Interviewer: The target is gamma-glutamylcyclotransferase from a Verrucomicrobiota bacterium: MGAADQPLDGCWLACYGTLRRRSLYARTNHTATGRLQFWGYGLVCGRLRWQRAYPALVSEPGLVRVEIYRINDPAAFTWLDAYEGYIPGRPARSLFLRRLTPLHHPRLRVWVYHLNTALKLFGPPGDVPPMAEVREARRWISFG

The starting binder is a nanobody, numbered sequentially along its chain: EVQLVESGGGLVQAGGSLRLSCVASGITSLSYYMAWYRQPPGNERDWVATIIGDSTDYADSVKGRFTVSRDNAKNTLYLQMNSLEPEDTATYYCWDGFDRIWGQGTLVTVSS

Co-folded model of the target and the binder:
Amino acid sequence: MGAADQPLDGCWLACYGTLRRRSLYARTNHTATGRLQFWGYGLVCGRLRWQRAYPALVSEPGLVRVEIYRINDPAAFTWLDAYEGYIPGRPARSLFLRRLTPLHHPRLRVWVYHLNTALKLFGPPGDVPPMAEVREARRWISFG
Amino acid sequence: EVQLVESGGGLVQAGGSLRLSCVASGITSLSYYMAWYRQPPGNERDWVATIIGDSTDYADSVKGRFTVSRDNAKNTLYLQMNSLEPEDTATYYCWDGFDRIWGQGTLVTVSS
């Protein structure tokens, strides 16, 4: 990120699963879409695991390819939190937790929904699919 | 395919009561992790209540007035809403935390 254009912390959202650009248009109303602006791609440290039928980011060694969005209106978090099952003030009841997280690439701090691993209702998440998405992101990064 | 359909909304006077229902189909039993949300006109969805197994939790604004419950034999989640106030006016949605799906919503209008 260039020094003249470096955004403030808290202005960015990274998406790795059902909130991605194509799914976002298929699954969200225009209000949430109008509040987020696609910026580009990046990598977050961690690993995807399956929580039943959807991927979930956990703090384990690895790299996960993400889409990065500028947050134009923070009211977007009301919808996003509900969609991800994050209940502010009730972390023990939340499916995902929203955390400000440094990216591996580019060097930004972004909001990311992490699996609440303390929530034991479903058992531990299962194996993730092959690391094709991670390998593709690594090839993308080497082009620069 | 799993689908959620809310019903029981309508027009009610302040101080009145309504019971909302959310019927799940495409599954043999209601998800263990269910919730109610509501979207007031011109606003985003707000959390109302969660039921996880037998354990319930409520937003402060509805605690003591609303009760979430389930009937697993009917694959139905309920929201009993008592002592309704005009600020409870919203479209109410049920949410399945297991499959992360939403219903279509049911409109509740509370008149003064």

Designer: Every structure and binding effect here comes from computation rather than measurement.

Interviewer: Tell me if the binder swap Y33K compromises binding.

Designer: Yes, predicted binding is badly compromised. Tyr33, in CDR1, hydrogen-bonds to the target's backbone at Arg93 and Leu95 and rests against its Leu95, Leu121 and Phe122. Lysine yields no reliable complex, perhaps because its charge suits that greasy patch poorly. The starting design remains the reference, our best so far.

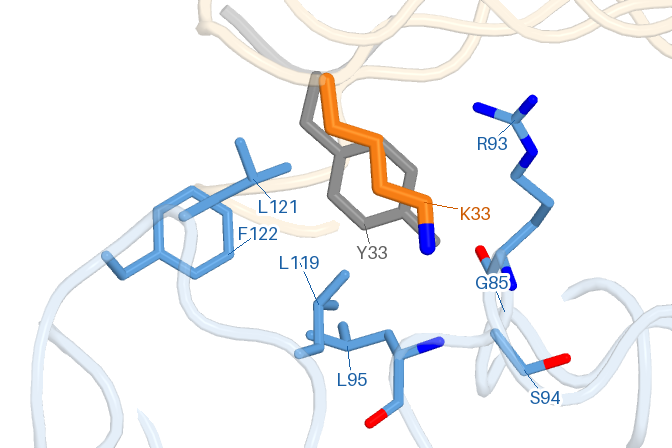
Y33K overlaid on the earlier pose, with the old side chain gray, the new one orange, and target residues including Arg93, Leu95 and Leu121 blue. Here and below, any dashes link polar atoms that lie close in one sampled model; a bond that most other predictions lack is treated as absent in the text.

Interviewer: Where does the R100I mutant land relative to the reference?

Designer: Far below it in the predictions. Arg100, in CDR3, forms a salt bridge with target Glu84 and lies against target Tyr54, Leu95 and Phe96. Isoleucine cannot pair with the glutamate, which may be why no convincing binding mode emerges.

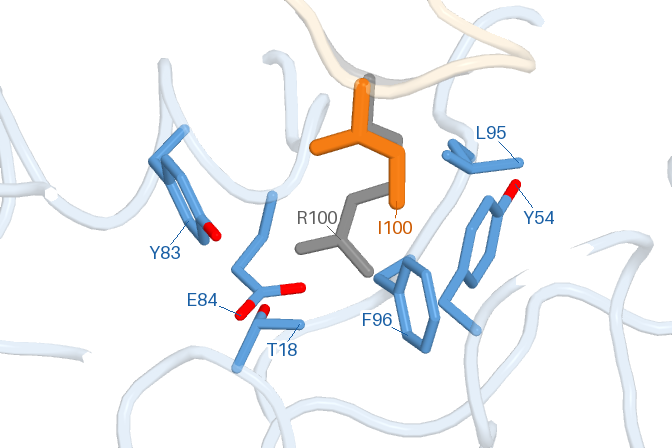
R100I overlaid on the earlier pose, with target Tyr54, Glu84, Leu95 and Phe96.

Interviewer: How does F98I stack up against the reference on binding?

Designer: Roughly level, as modelled. Phe98 in CDR3 touches target Arg52 and Phe122, and isoleucine keeps those contacts while adding target Leu121. The aromatic ring seems dispensable, but with no clear gain, Phe98 stays.

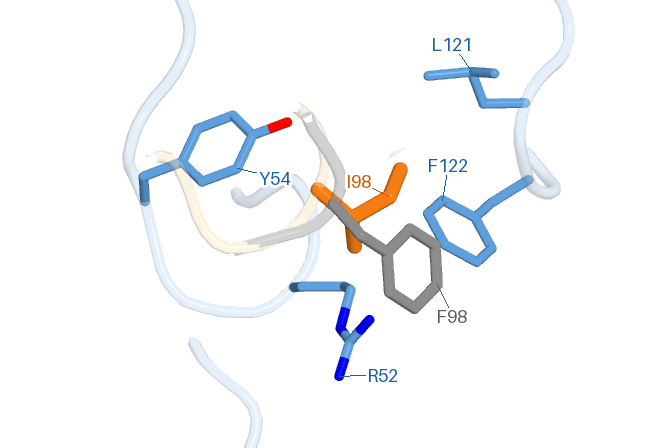
F98I with target Arg52, Tyr54, Leu121 and Phe122.

Interviewer: Should R100K be considered a gain-of-binding mutant?

Designer: Yes, it gains predicted binding. Lysine preserves the salt bridge to target Glu84 and the contacts with target Tyr54 and Leu95, while trading target Phe96 for Tyr83. Its smaller charged tip may fit better among these rings. This mutant becomes the reference.

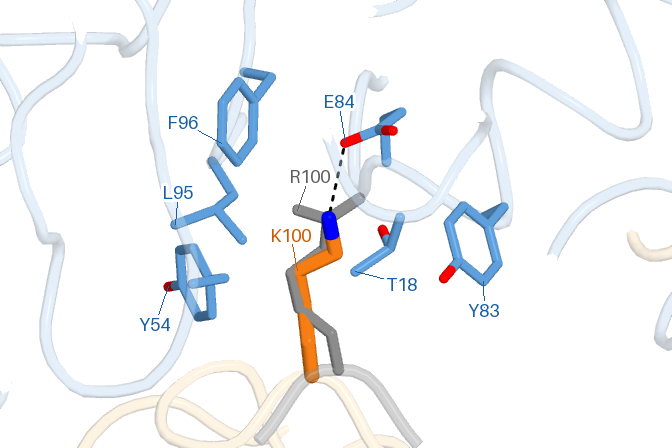
R100K with target Tyr54, Tyr83, Glu84 and Phe96.

Interviewer: Is I52W worse at binding the target than the reference?

Designer: Yes, it is predicted to be worse. Ile52 in CDR2 meets target Arg93 and Leu121. Tryptophan also reaches target Leu119, but binder Ser55 loses its hydrogen bond to Arg93, and binder Trp95 and Lys100 exchange target Leu95 for other contacts. The bulk seems to disturb the surrounding fit.

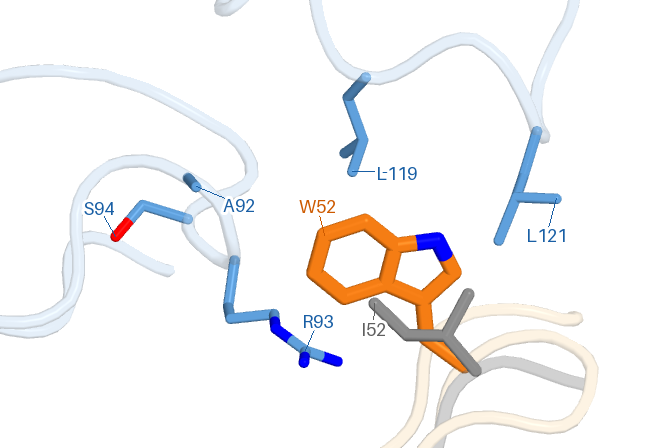
I52W with target Arg93, Leu119 and Leu121.

Interviewer: Tell me if K100G compromises binding.

Designer: Yes, severely, according to the prediction. Glycine removes both the charge that pairs with target Glu84 and the chain that lies along target Tyr54, Tyr83 and Leu95. The binder can no longer be placed with confidence.

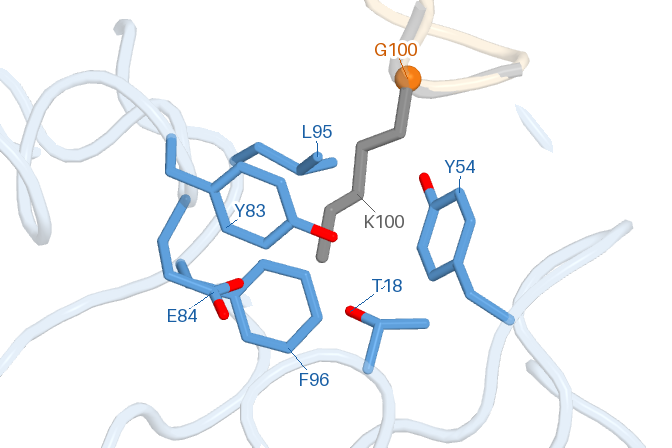
K100G overlaid on the earlier pose, with target Tyr54, Tyr83 and Glu84.

Interviewer: Where does Y33L land relative to the reference?

Designer: On par in computed binding, so it is not kept. Leucine holds on to target Leu95 and Leu121 but gives up target Leu119, Phe122 and the backbone hydrogen bonds. Those bonds appear optional when a nonpolar residue takes tyrosine's place.

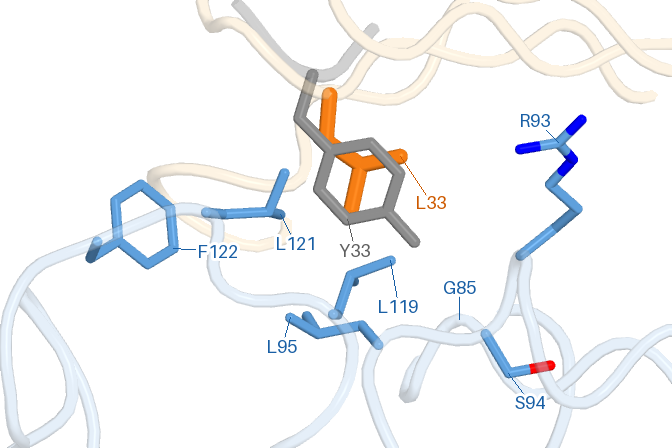
Y33L with target Leu95, Leu119, Leu121 and Phe122.

Interviewer: How does K100S stack up against the reference on binding?

Designer: Far behind it in the predictions, with no trustworthy arrangement of the two proteins. Serine is polar, but it is short and uncharged. It probably can neither replace lysine's salt bridge to target Glu84 nor fill the space beside target Tyr54, Tyr83 and Leu95.

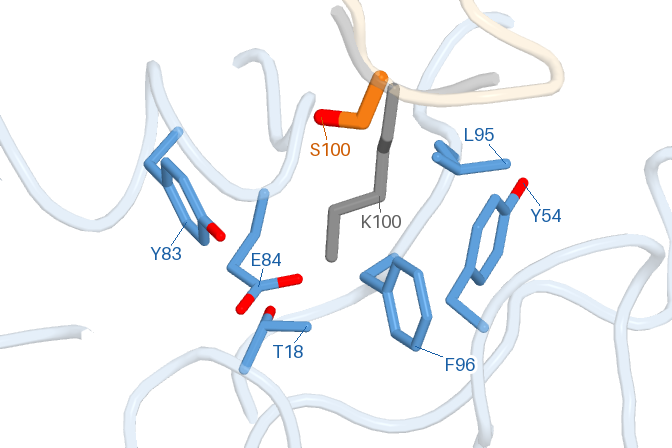
K100S overlaid on the earlier pose, with target Tyr54, Tyr83, Glu84 and Leu95.

Interviewer: Should Y33P be considered a gain-of-binding mutant?

Designer: Yes, the predicted gain is large, so Pro33 joins Lys100 in the reference. Proline loses tyrosine's hydrogen bonds and touches only target Leu95 and Leu119, but other residues gain. Binder Tyr32 now hydrogen-bonds to target Gln51 and meets target Leu95, and binder Trp95 hydrogen-bonds to the backbone of target Tyr83. The small, rigid ring may shape CDR1 so that these residues seat better, while still offering a nonpolar surface to the leucines.

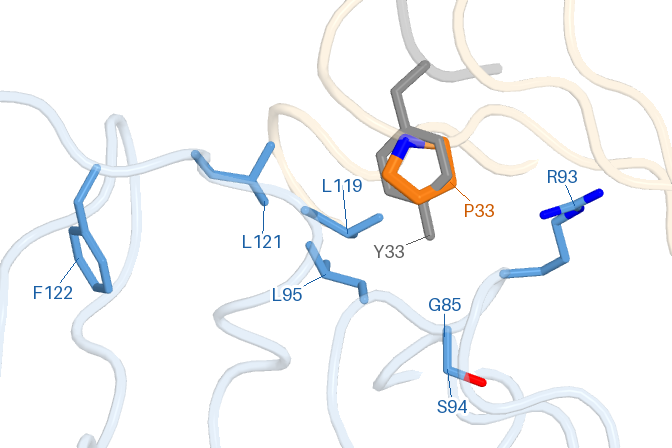
Y33P with target Arg93, Leu95, Leu119 and Leu121.

Interviewer: Is the mutant combining Y32P, D99N and K100G worse at binding than the reference?

Designer: Yes, it is predicted to be far worse, and it gives no dependable complex. In the reference, Tyr32 in CDR1 bonds to target Gln51 and leans on target Leu95 and Leu121. In CDR3, Asp99 pairs with target Arg52, and Lys100 with target Glu84. The swaps take away the tyrosine ring and both charges. K100G is very damaging alone in an earlier reference, so it could be enough, but this mutant cannot divide the blame.

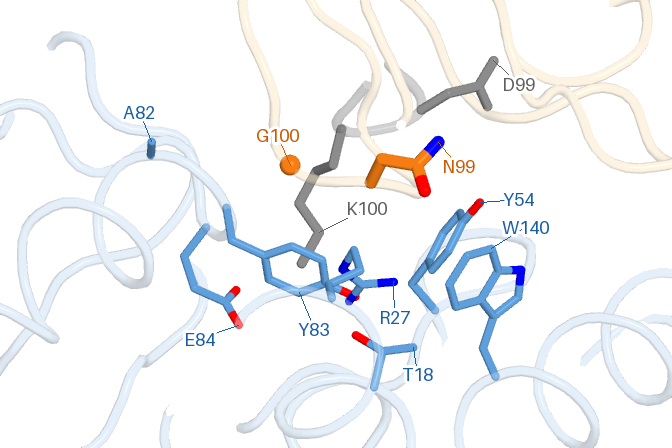
K100G and D99N with target residues including Tyr54, Tyr83 and Glu84.

Interviewer: Tell me if I52F compromises binding.

Designer: Yes, modelled binding is compromised. In this reference Ile52 touches only target Arg93, and phenylalanine adds target Leu119 and Leu121. However, binder Pro33 and Tyr32 lose their respective contacts with those same leucines, and binder Ser55 again loses its hydrogen bond to Arg93. As with tryptophan, a large ring here seems to win contacts at its neighbours' expense.

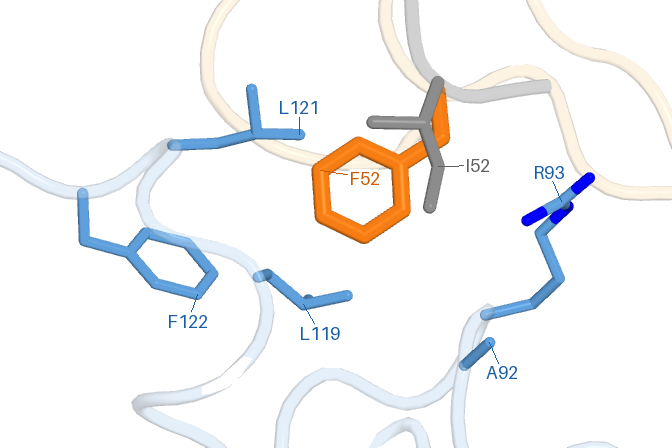
I52F with target Arg93, Leu119 and Leu121.

Interviewer: Where does T56R land relative to the reference?

Designer: On par, by the prediction. Thr56 in CDR2 only grazes target Arg93, and arginine does no more. The position seems peripheral enough to accept a long, charged side chain without benefit or cost. Threonine stays.

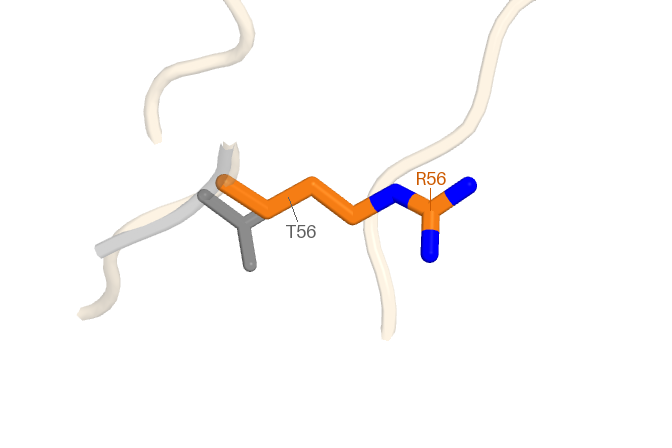
T56R, with no target residue near enough to be drawn.

Interviewer: How does Y32P alone stack up against the reference on binding?

Designer: Far behind it, as computed. The hydrogen bond to target Gln51 and the contacts with target Leu95 and Leu121 disappear, and proline finds no lasting partner. Target Leu119 also passes from binder Pro33 to binder Ile52. The residue that helps at position 33 thus hurts one step away, probably because the tyrosine side chain itself is needed at 32.

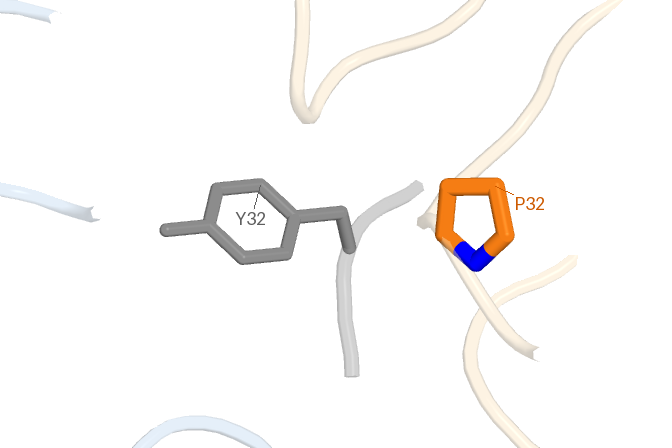
Y32P with the earlier binder overlaid on the new pose, and no target residue near enough to be drawn.

Interviewer: Should Y32Q be considered a gain-of-binding mutant?

Designer: No, it loses a great deal of predicted binding. Glutamine can form hydrogen bonds, yet it does not keep the one to target Gln51 and merely brushes target Leu121 and Phe122. Binder Pro33 also shifts from target Leu95 and Leu119 to Leu121 and Phe122. Since a flexible replacement fails as well as a rigid one, the missing tyrosine ring and hydroxyl are the likeliest common cause.

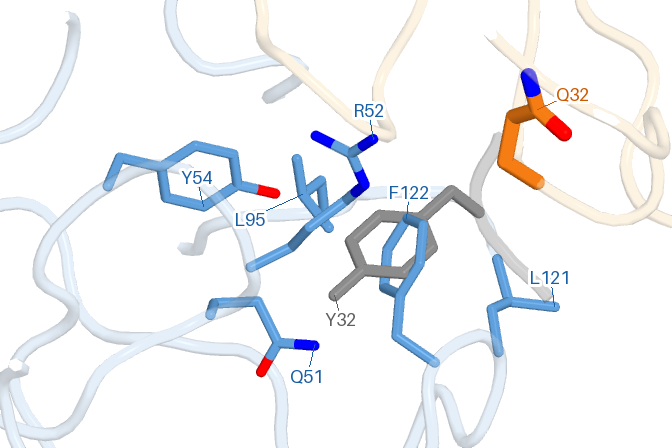
Y32Q with target Gln51, Leu95, Leu121 and Phe122.

Interviewer: Is K100L worse at binding the target than the reference?

Designer: Yes, far worse in the prediction, which settles on no credible placement. Leucine has a nonpolar surface that might suit target Tyr54, Tyr83 and Leu95, but it offers nothing to target Glu84. Alongside isoleucine, glycine and serine, it suggests that this position needs a positive charge on a long side chain.

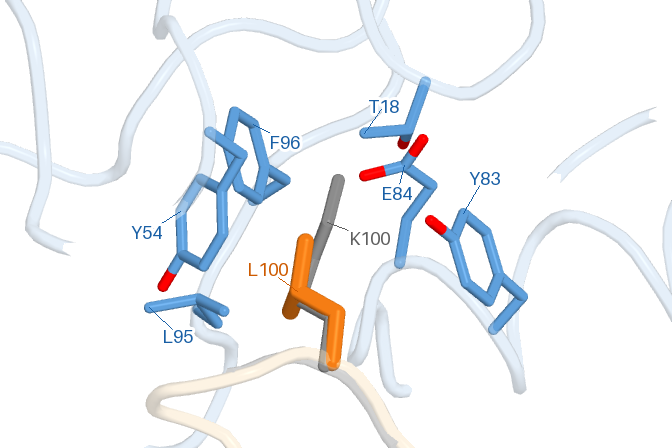
K100L overlaid on the earlier pose, with target Tyr54, Tyr83, Glu84 and Leu95.

Interviewer: Tell me if Y58H, A59P and D99L together compromise binding.

Designer: They don't; they are predicted to strengthen it, and all three enter the reference. In CDR2, His58 keeps the hydrogen bond to target Arg90, which uses the binder's backbone, and Pro59 only skims Arg90, as alanine does. In CDR3, Leu99 gives up the salt bridge to target Arg52 and lightly brushes target Ala53 and Tyr54. Elsewhere, binder Trp95 gains a contact with target Tyr83, while binder Asp60 loses its salt bridge to Arg90. These contacts do not readily explain the improvement, and no single swap can take the credit.

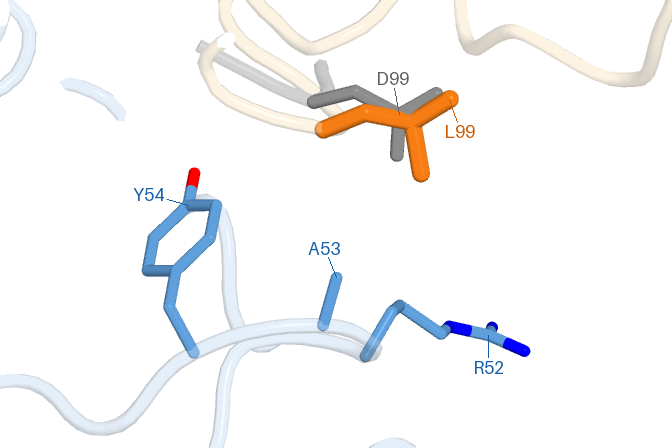
D99L with target Arg52, Ala53 and Tyr54.

Interviewer: Where does W95L land relative to the reference?

Designer: Far below it in computed binding. Binder Trp95, in CDR3, hydrogen-bonds to the backbone of target Tyr83 and rests against target Tyr83, Gly85 and Leu95. Leucine is hydrophobic too, but has neither the broad indole ring nor its hydrogen-bond donor. Either loss could explain why the complex becomes uncertain.

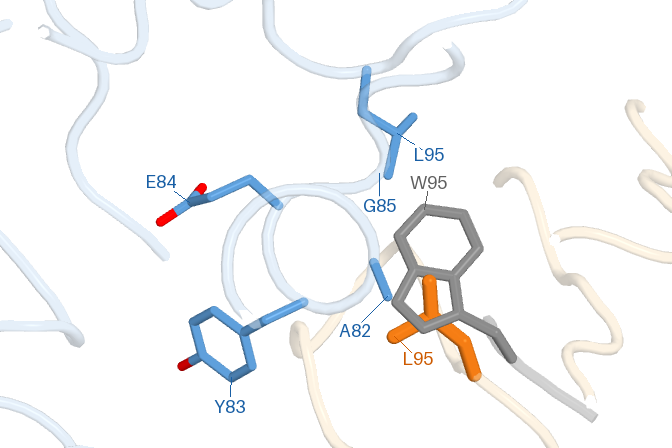
W95L with target Tyr83, Gly85 and Leu95.

Interviewer: How does T56Q stack up against the reference on binding?

Designer: Roughly level, as modelled, so the reference is unchanged. Like threonine and arginine, glutamine makes only glancing contact with target Arg93, which again suggests that this side chain matters little.

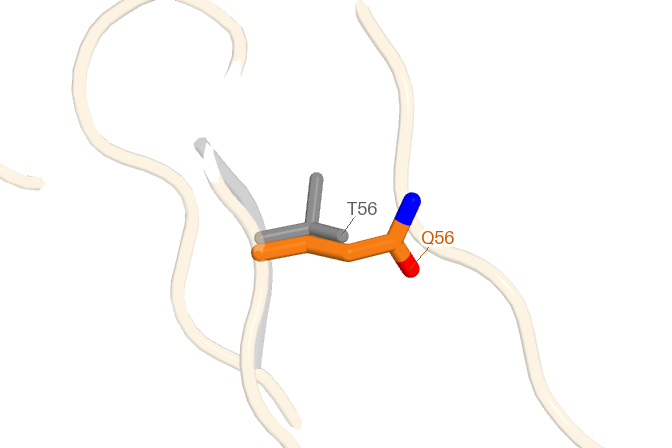
T56Q, with no target residue near enough to be drawn.

Interviewer: Which design is best overall?

Designer: The one carrying Y33P, Y58H, A59P, D99L and R100K. It is predicted to bind far better than the start, with a confidently modelled interface. Its sequence is: EVQLVESGGGLVQAGGSLRLSCVASGITSLSYPMAWYRQPPGNERDWVATIIGDSTDHPDSVKGRFTVSRDNAKNTLYLQMNSLEPEDTATYYCWDGFLKIWGQGTLVTVSS

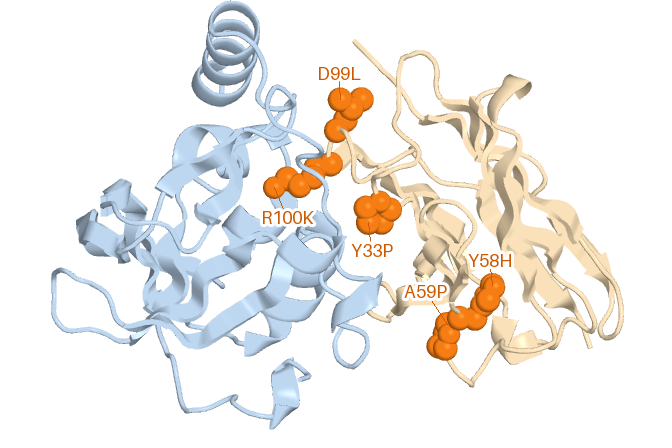
The whole final complex, with the target pale blue, the binder pale orange, and side chains that differ from the start as orange spheres.

Interviewer: What does this target want from a binder?

Designer: The predictions favor a long, positively charged side chain at binder position 100, with lysine ahead of arginine. In the final model it pairs with target Glu84, hydrogen-bonds to target Thr18 and lies among target Tyr54, Tyr83 and Leu95. They also favor two aromatic residues that both cover surface and make hydrogen bonds: binder Trp95, bonding to the backbone of target Tyr83, and binder Tyr32, bonding to target Gln51. At position 33, against the target's leucines, proline does best of the residues tried.

Around that core, the favored design keeps the moderately sized Ile52, with binder Ser55, Asp57 and the backbone of His58 engaging the target's Arg90 and Arg93. Framework residues Tyr37, Glu44, Trp47 and Trp102 also touch the target, though no mutant tests them. Position 56 tolerates the polar swaps tried, 98 accepts isoleucine, and the salt bridge from 99 can go, at least alongside the swaps at 58 and 59.

The predictions argue against an uncharged residue at 100, lysine at 33, large aromatic rings at 52, leucine at 95, and proline or glutamine at 32.